Edits to a minibinder against a DUF4304 domain-containing protein

The target was a DUF4304 domain-containing protein from Eubacteriales.

Target sequence: MNKNDFLLAVHEYLKALGYRKNKSYWFLSNGELVYCVYVQSSQWDANDYYVEVGIAIEEIVGPKPSVTRWYVRKRCEDESQNDRNISLSVLKQAIDFFSDILTVNDLTLYLERTPHTLVGLQYELFSNT

Starting binder sequence: QPSRAYLGPDGRLTPRQREILRRLIRIFRRLRDRAIAEGLPEAVVAEYEEHVRDDEADLRASQ

Predicted complex (target, then binder):
């Protein structure tokens, strides 16, 4: 999937879920948590892009937190046999991790009980080396 | 760095915000210690340390 097709698919998918775009970010608040997506494209290669997904706590960091304030963060670098591209399915999987985390209490319990799972998507990539 | 906390109208953290930050600090310290013990990459450890530092800074700014 080229970058423009990917960005269009992401736009349609996230908009359908209720996310609002702000520059390279997408945000969806449920009143307690903010679900965040960051999509960045490479300036040097038209087909290079990457995605970070995360969760922040709205009452701590506000409705549009920068990436460094996300309490859950996963950087997607999908190597599904396509060089330097991620697929929409990787984004959907990452958002699926958010489906059971609805409150601050859910988030903190999740972090306590599932160490490195959201980091574990990155961790699984690192732990095989 | 200026506070990154989403402060209330009086410029102070609420008791709930402070409790959330304290809980997050404990959690990320634990995650950092586990990552070190498990031999995870330095980038993972550094990520946890940055979260602890940010939350501690937010608590200090609310004093």
């Amino acid at each position: 999937m080229n970058k423009n097709d990917f960005l269009l698919a992401v736009h349609e998918y996230l908009k359908a879920l209720g996310y609002r775009k702000n520059k390279s970010y997408w945000f969806l608040s449920n009143g307690e948590l903010v679900y965040c997506v960051y999509v960045q494209s490479s300036q040097w290669d038209a087909n290079d892009y990457y995605v970070e997904v995360g969760i922040a706590i709205e009452e701590i960091v506000g409705p549009k937190p920068s990436v460094t304030r996300w309490y859950v963060r996963k950087r997607c670098e999908d190597e599904s046999q396509n060089d330097r591209n991620i697929s929409l399915s990787v984004l959907k999987q990452a958002i699926d991790f958010f489906s059971d985390i609805l409150t601050v209490n859910d988030l903190t319990l999740y972090l306590e009980r599932t160490p490195h799972t959201l980091v574990g998507l990155q961790y699984e990539l690192f732990s095989n080396t | 760095q200026p506070s990154r906390a989403y402060l209330g109208p009086d410029g102070r953290l609420t008791p709930r915000q402070r409790e959330i930050l304290r809980r997050l600090i404990r959690i990320f310290r634990r995650l950092r210690d586990r990552a070190i013990a498990e031999g995870l990459p330095e980038a993972v450890v550094a990520e946890y340390e940055e979260h602890v530092r940010d939350d501690e800074a937010d608590l200090r700014a609310s004093q």

All structures and binding effects described here were computed, and none was measured.

Design 1 carried L21->A + L40->Y, with no appreciable predicted effect on binding. In the binder's first helix, L21 had rested against target I60, a contact that alanine gave up. The tyrosine, in the loop between the helices, kept the leucine's contact with target H116 but not with Y123. These contacts appeared dispensable, and the starting design remained the current lead.

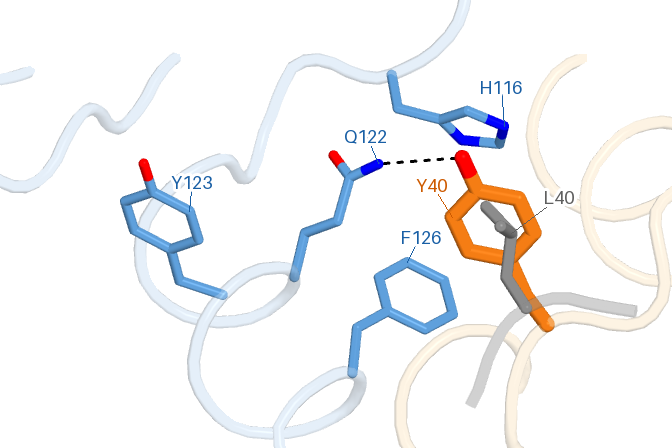
L40->Y near target H116, Q122, Y123 and F126, with the old side chain in gray, the new one in orange and target residues in blue. Throughout, dashed lines are the polar contacts of just the one model drawn; the text follows the consensus of the predictions, so the two can differ.

Design 2, R23->L + H51->D, was expected to hurt. Binder R23, in the first helix, had hydrogen-bonded to target N105 and T108 and formed a salt bridge with E112; leucine could only lie against T108. In the second helix, aspartate lost the histidine's hydrogen bond to the target W70 backbone and its packing on Y71. Either edit could have been responsible.

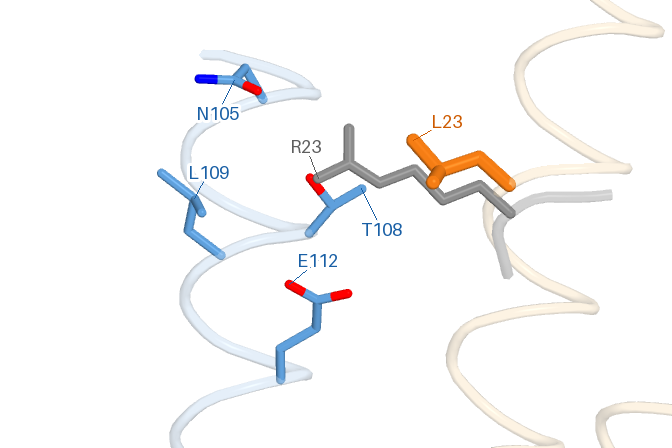
R23->L beside target N105, T108, L109 and E112.

For design 3, I20->A + L24->A, the predicted effect was strongly negative, and no bound arrangement could be modelled with confidence. From the first helix, binder I20 had covered target E59, I60 and V104, while L24 met I57 and Y71. Alanines probably left this largely nonpolar patch unfilled, although the two edits were not tested separately.

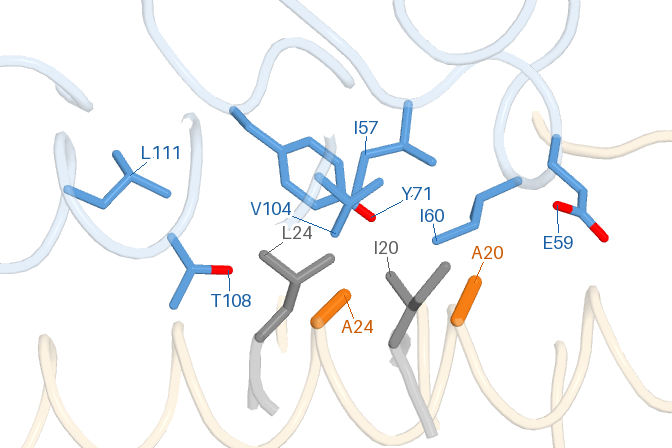
I20->A + L24->A with target I57, E59, I60, Y71 and V104.

A35->K, in design 4, was expected to hurt. Late in the first helix, the alanine had only grazed target H116. Lysine packed against it, but binder L40 lost H116, and binder L31 and R34 lost target P115. The longer side chain may have crowded its neighbors off this target loop.

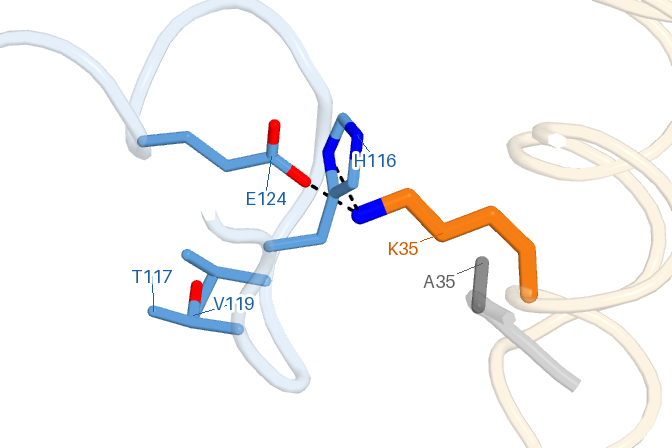
A35->K near target H116, T117, V119 and E124.

Design 5 combined I36->L + H51->F and left predicted binding about the same. Binder position 36, in the first helix, made no lasting target contact with either residue. F51 gave up the hydrogen bond to the target W70 backbone but packed on W70 and Y71, so aromatic contact may have made up for the polar one.

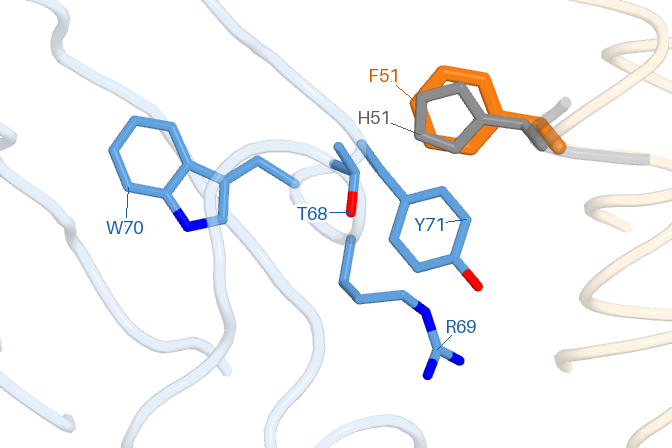
H51->F beside target T68, R69, W70 and Y71.

The predicted effect of design 6, R4->F + F28->D, was strongly negative, with no reliable placement of the binder. R4, in the binder's opening loop, had merely brushed target I60, whereas F28, in the first helix, had packed on target Y71 and L111. Burying a carboxylate against those residues seemed the likelier cause, though the pair could not establish it.

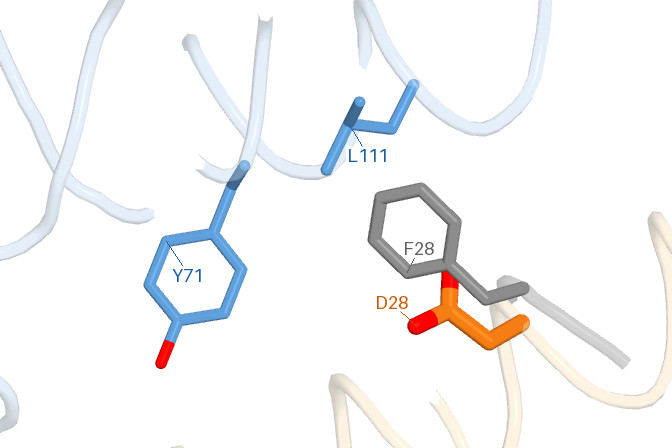
F28->D with target Y71 and L111.

Design 7, Y6->W + E38->L, was expected neither to help nor to hurt. In the opening loop, tryptophan kept the backbone hydrogen bond to target I60, which needs no particular side chain, and still lay on G62 and P63, exchanging V61 for E59. Near the end of the first helix, leucine lost the glutamate's faint contacts with target H116 and Y123. Binder L40 and Y48 also let go of H116, without evident net cost.

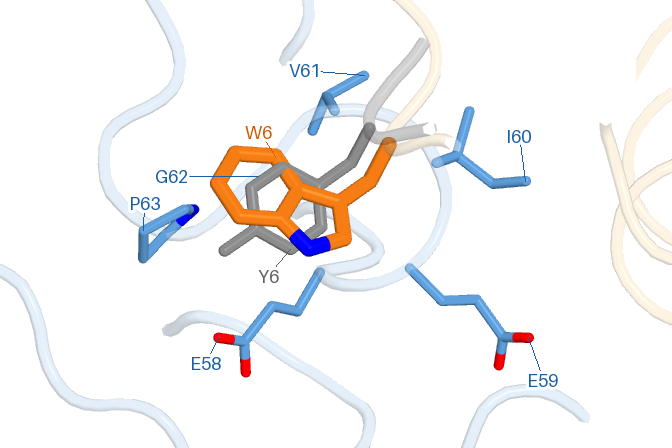
Y6->W along target E58 through P63.

In design 8, R4->K + L21->M had an essentially neutral predicted effect. The lysine in the binder's opening loop only skimmed target I60 and R69, and methionine took over the leucine's packing on I60. Both edits preserved the character of the side chain.

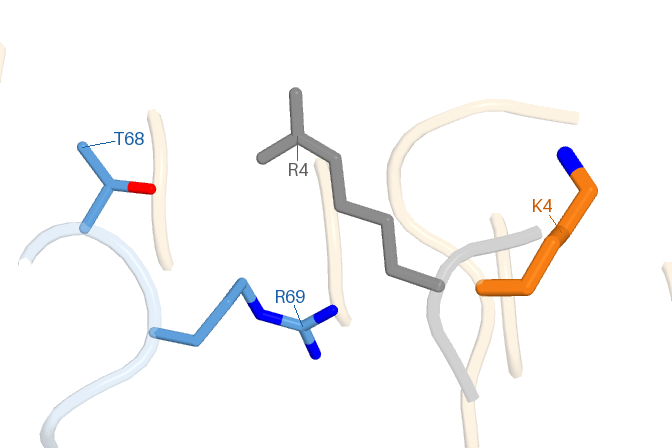
R4->K near target T68 and R69.

L40->M alone, in design 9, made little predicted difference. The methionine in the binder's connecting loop retained target Y123 and lost H116, the reverse of tyrosine in design 1, suggesting a tolerant position. The salt bridge from binder D55 to target R69 also disappeared. The starting design was still the current lead.

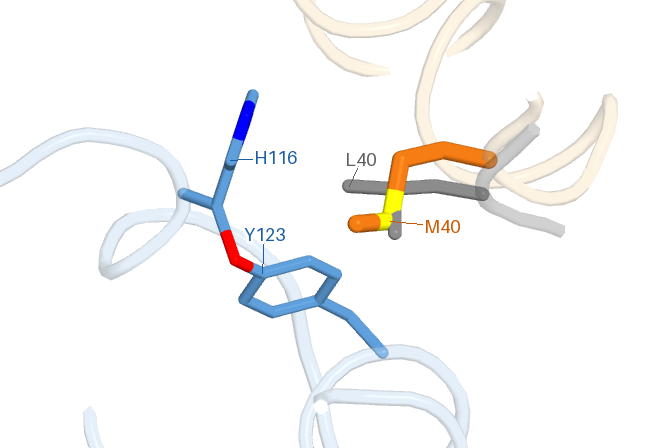
L40->M beside target H116 and Y123.

Design 10 introduced D55->Q, which was expected to help. In the second helix, the aspartate had formed a salt bridge with target R69 and a hydrogen bond with Y71, while glutamine hardly reached Y71. Elsewhere, binder R30 gained hydrogen bonds to the backbone of target L111 and E112. The local contacts did not explain the gain; a neutral residue may have been cheaper to shield from water or allowed the binder to settle differently. This design became the current lead.

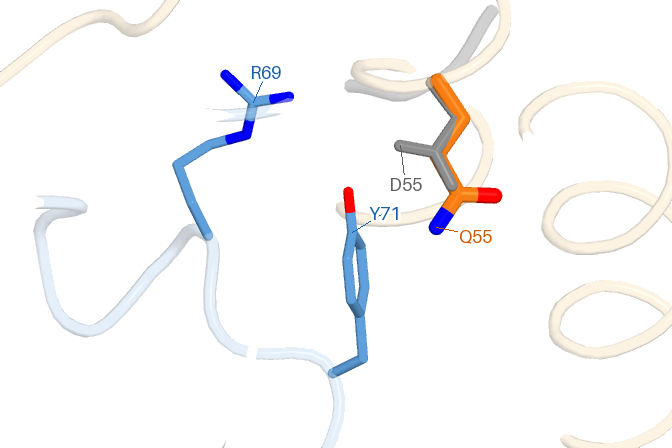
D55->Q with target R69 and Y71.

Design 11 applied H51->F to the current lead, and the predicted effect was negative. The histidine now packed on target R69 and L118, whereas phenylalanine made only glancing contact with W70. Binder R30 also lost its new contacts. Unlike in design 5, the ring found little replacement packing, so its acceptability seemed to depend on the surrounding residues.

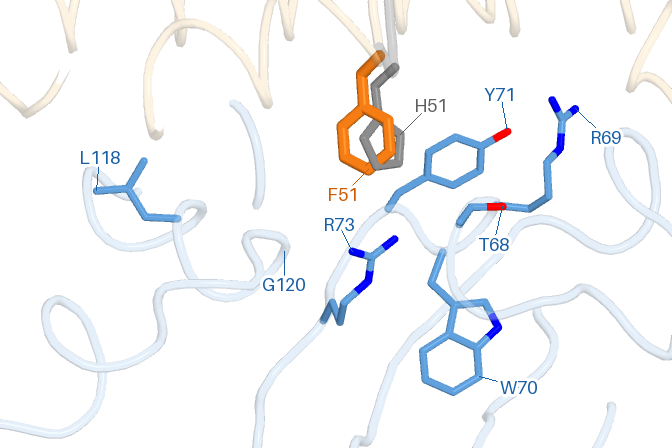
H51->F among target R69, W70, Y71 and L118.

The predicted effect of R4->N + L31->K, design 12, was positive. Binder position 4 stayed peripheral, just grazing target R69. In the first helix, L31 had sat loosely beside target T114 through T117; lysine hydrogen-bonded to the backbone of L111, T114 and P115 and packed on L111, while binder R30 lost its contacts there. An amino group suits exposed backbone carbonyls where a helix ends, making K31 the more plausible contributor, although it was not isolated. Both edits joined Q55 in the current lead.

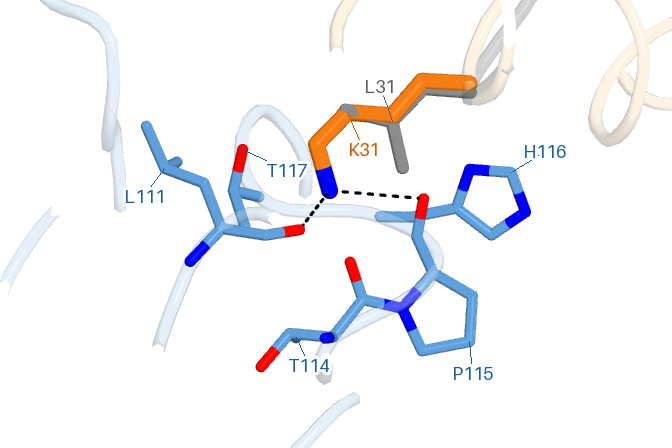
L31->K beside target L111, T114, P115, H116 and T117.

Design 13, F28->L, was expected to hurt greatly. The binder's phenylalanine had packed on target Y71, which leucine scarcely reached. Binder Y48 also lost its packing on target H116, and new contacts between binder Q55 and Y71 did not compensate. Hydrophobicity alone was apparently insufficient at position 28.

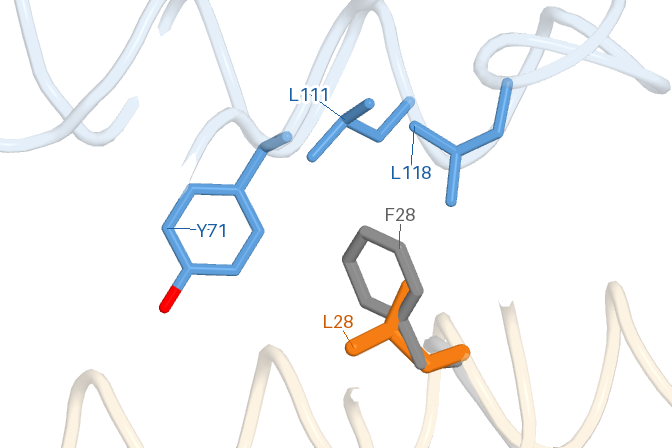
F28->L with target Y71, L111 and L118.

For Y48->W, design 14, the predicted effect was strongly negative. From the binder's second helix, tyrosine had hydrogen-bonded to target H116 and the T117 backbone and packed on H116 and L118. Tryptophan bonded instead to the H116 backbone and packed on H116 and L121. Binder L24 lost target I57 and binder K31 lost its bond to P115, suggesting that the bulkier ring disturbed the wider fit.

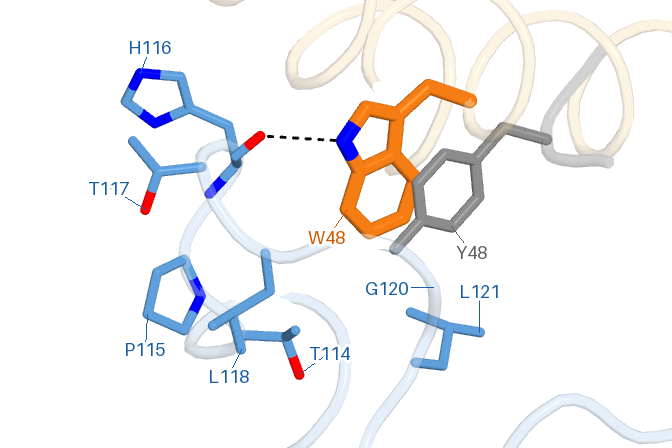
Y48->W beside target H116, T117, L118 and L121.

F28->I, in design 15, was expected to hurt severely. Isoleucine packed on target L118 in place of Y71, and binder K31 and H51 lost hydrogen bonds to the backbone of target P115 and T68, respectively. As with leucine, a shorter aliphatic side chain seemed unable to stand in for the broad, flat ring.

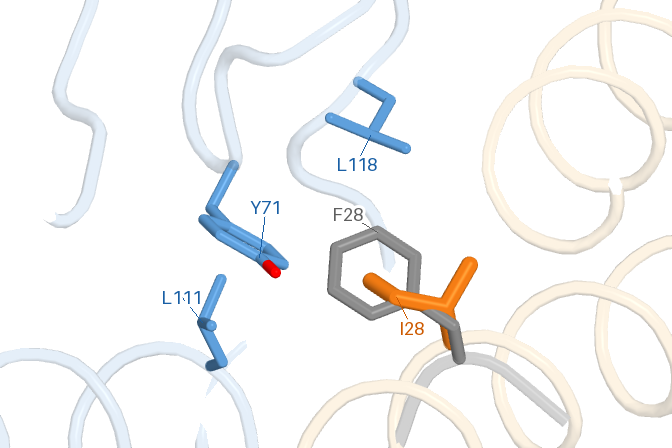
F28->I with target Y71, L111 and L118.

Design 16 carried K31->P, and its predicted effect was large and negative. Proline could not donate the lysine's hydrogen bonds to the target backbone and stayed only in slight contact with P115. Binder R34, E38 and E47 lost contacts with target P115, H116 and R73, respectively. Proline may also have distorted the first helix.

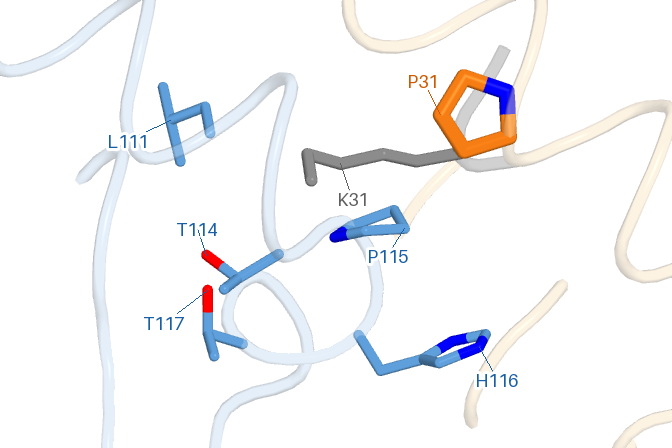
K31->P near target L111, T114, P115 and H116.

Q55->Y, design 17, left predicted binding roughly unchanged, and Q55 was retained. The tyrosine packed on target Y71, which glutamine had hardly contacted, but binder Y6 lost packing on target E59 and I60, and binder L24 on I57. With two quite different neutral residues faring alike, the earlier gain may have come from removing the aspartate.

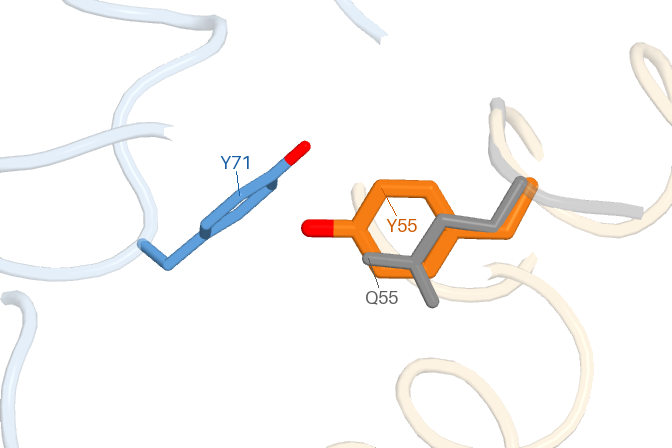
Q55->Y beside target Y71.

In design 18, F28->P was expected to hurt greatly, and the complex could no longer be modelled confidently. The edit removed the binder ring that had rested on target Y71 and put a residue unable to donate a backbone hydrogen bond within the first helix. Both changes probably mattered.

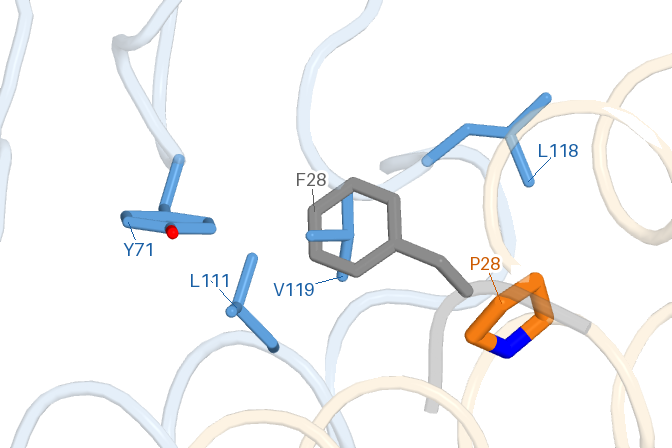
F28->P with target Y71, L111, L118 and V119.

Design 19, R22->E + D54->V, had no clear predicted effect. Binder position 22, in the first helix, had no persistent target contact before or after the charge reversal. In the second helix, valine packed on target R69, which the aspartate had only brushed, while binder Y6 lost its packing on target I60. Neither edit was carried forward.

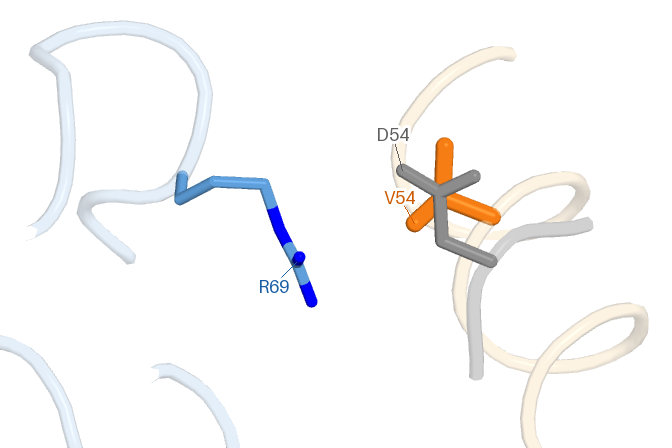
D54->V beside target R69.

The best design overall was design 12, carrying R4->N + L31->K + D55->Q. Its predicted binding was far better than that of the starting design, and its interface was modelled with confidence.

Final binder sequence: QPSNAYLGPDGRLTPRQREILRRLIRIFRRKRDRAIAEGLPEAVVAEYEEHVRDQEADLRASQ

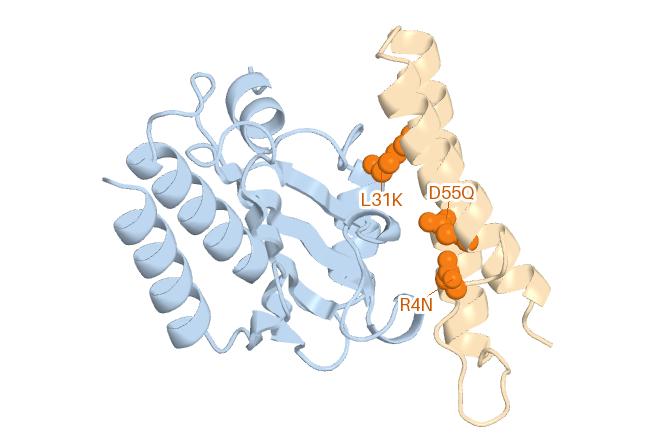
The final complex, with the target in pale blue, the binder in pale orange and side chains that differ from the start as orange spheres.

The predictions favored a nonpolar core on the binder's first helix: I20 and L24, tested only together, over target I57, I60, Y71 and V104, and above all phenylalanine at 28 against target Y71. Beside this core, they favored lysine at binder 31 for the target backbone at L111, T114 and P115, tyrosine at 48 for target H116 through L118, histidine at 51 for target T68 through Y71, and a neutral residue at 55. Binder R23, facing target N105, T108 and E112, also seemed worth keeping, though it was never edited alone. Salt bridges from binder R16, E47 and D58 to target E59, R73 and R69, respectively, persisted in the final model but were untested.

Binder positions 4, 6, 21, 22, 36, 38, 40 and 54 tolerated at least one edit, mostly in pairs. The predictions disfavored shrinking or charging the core, placing proline at 28 or 31, and enlarging A35 to lysine or Y48 to tryptophan beside the target's H116 loop.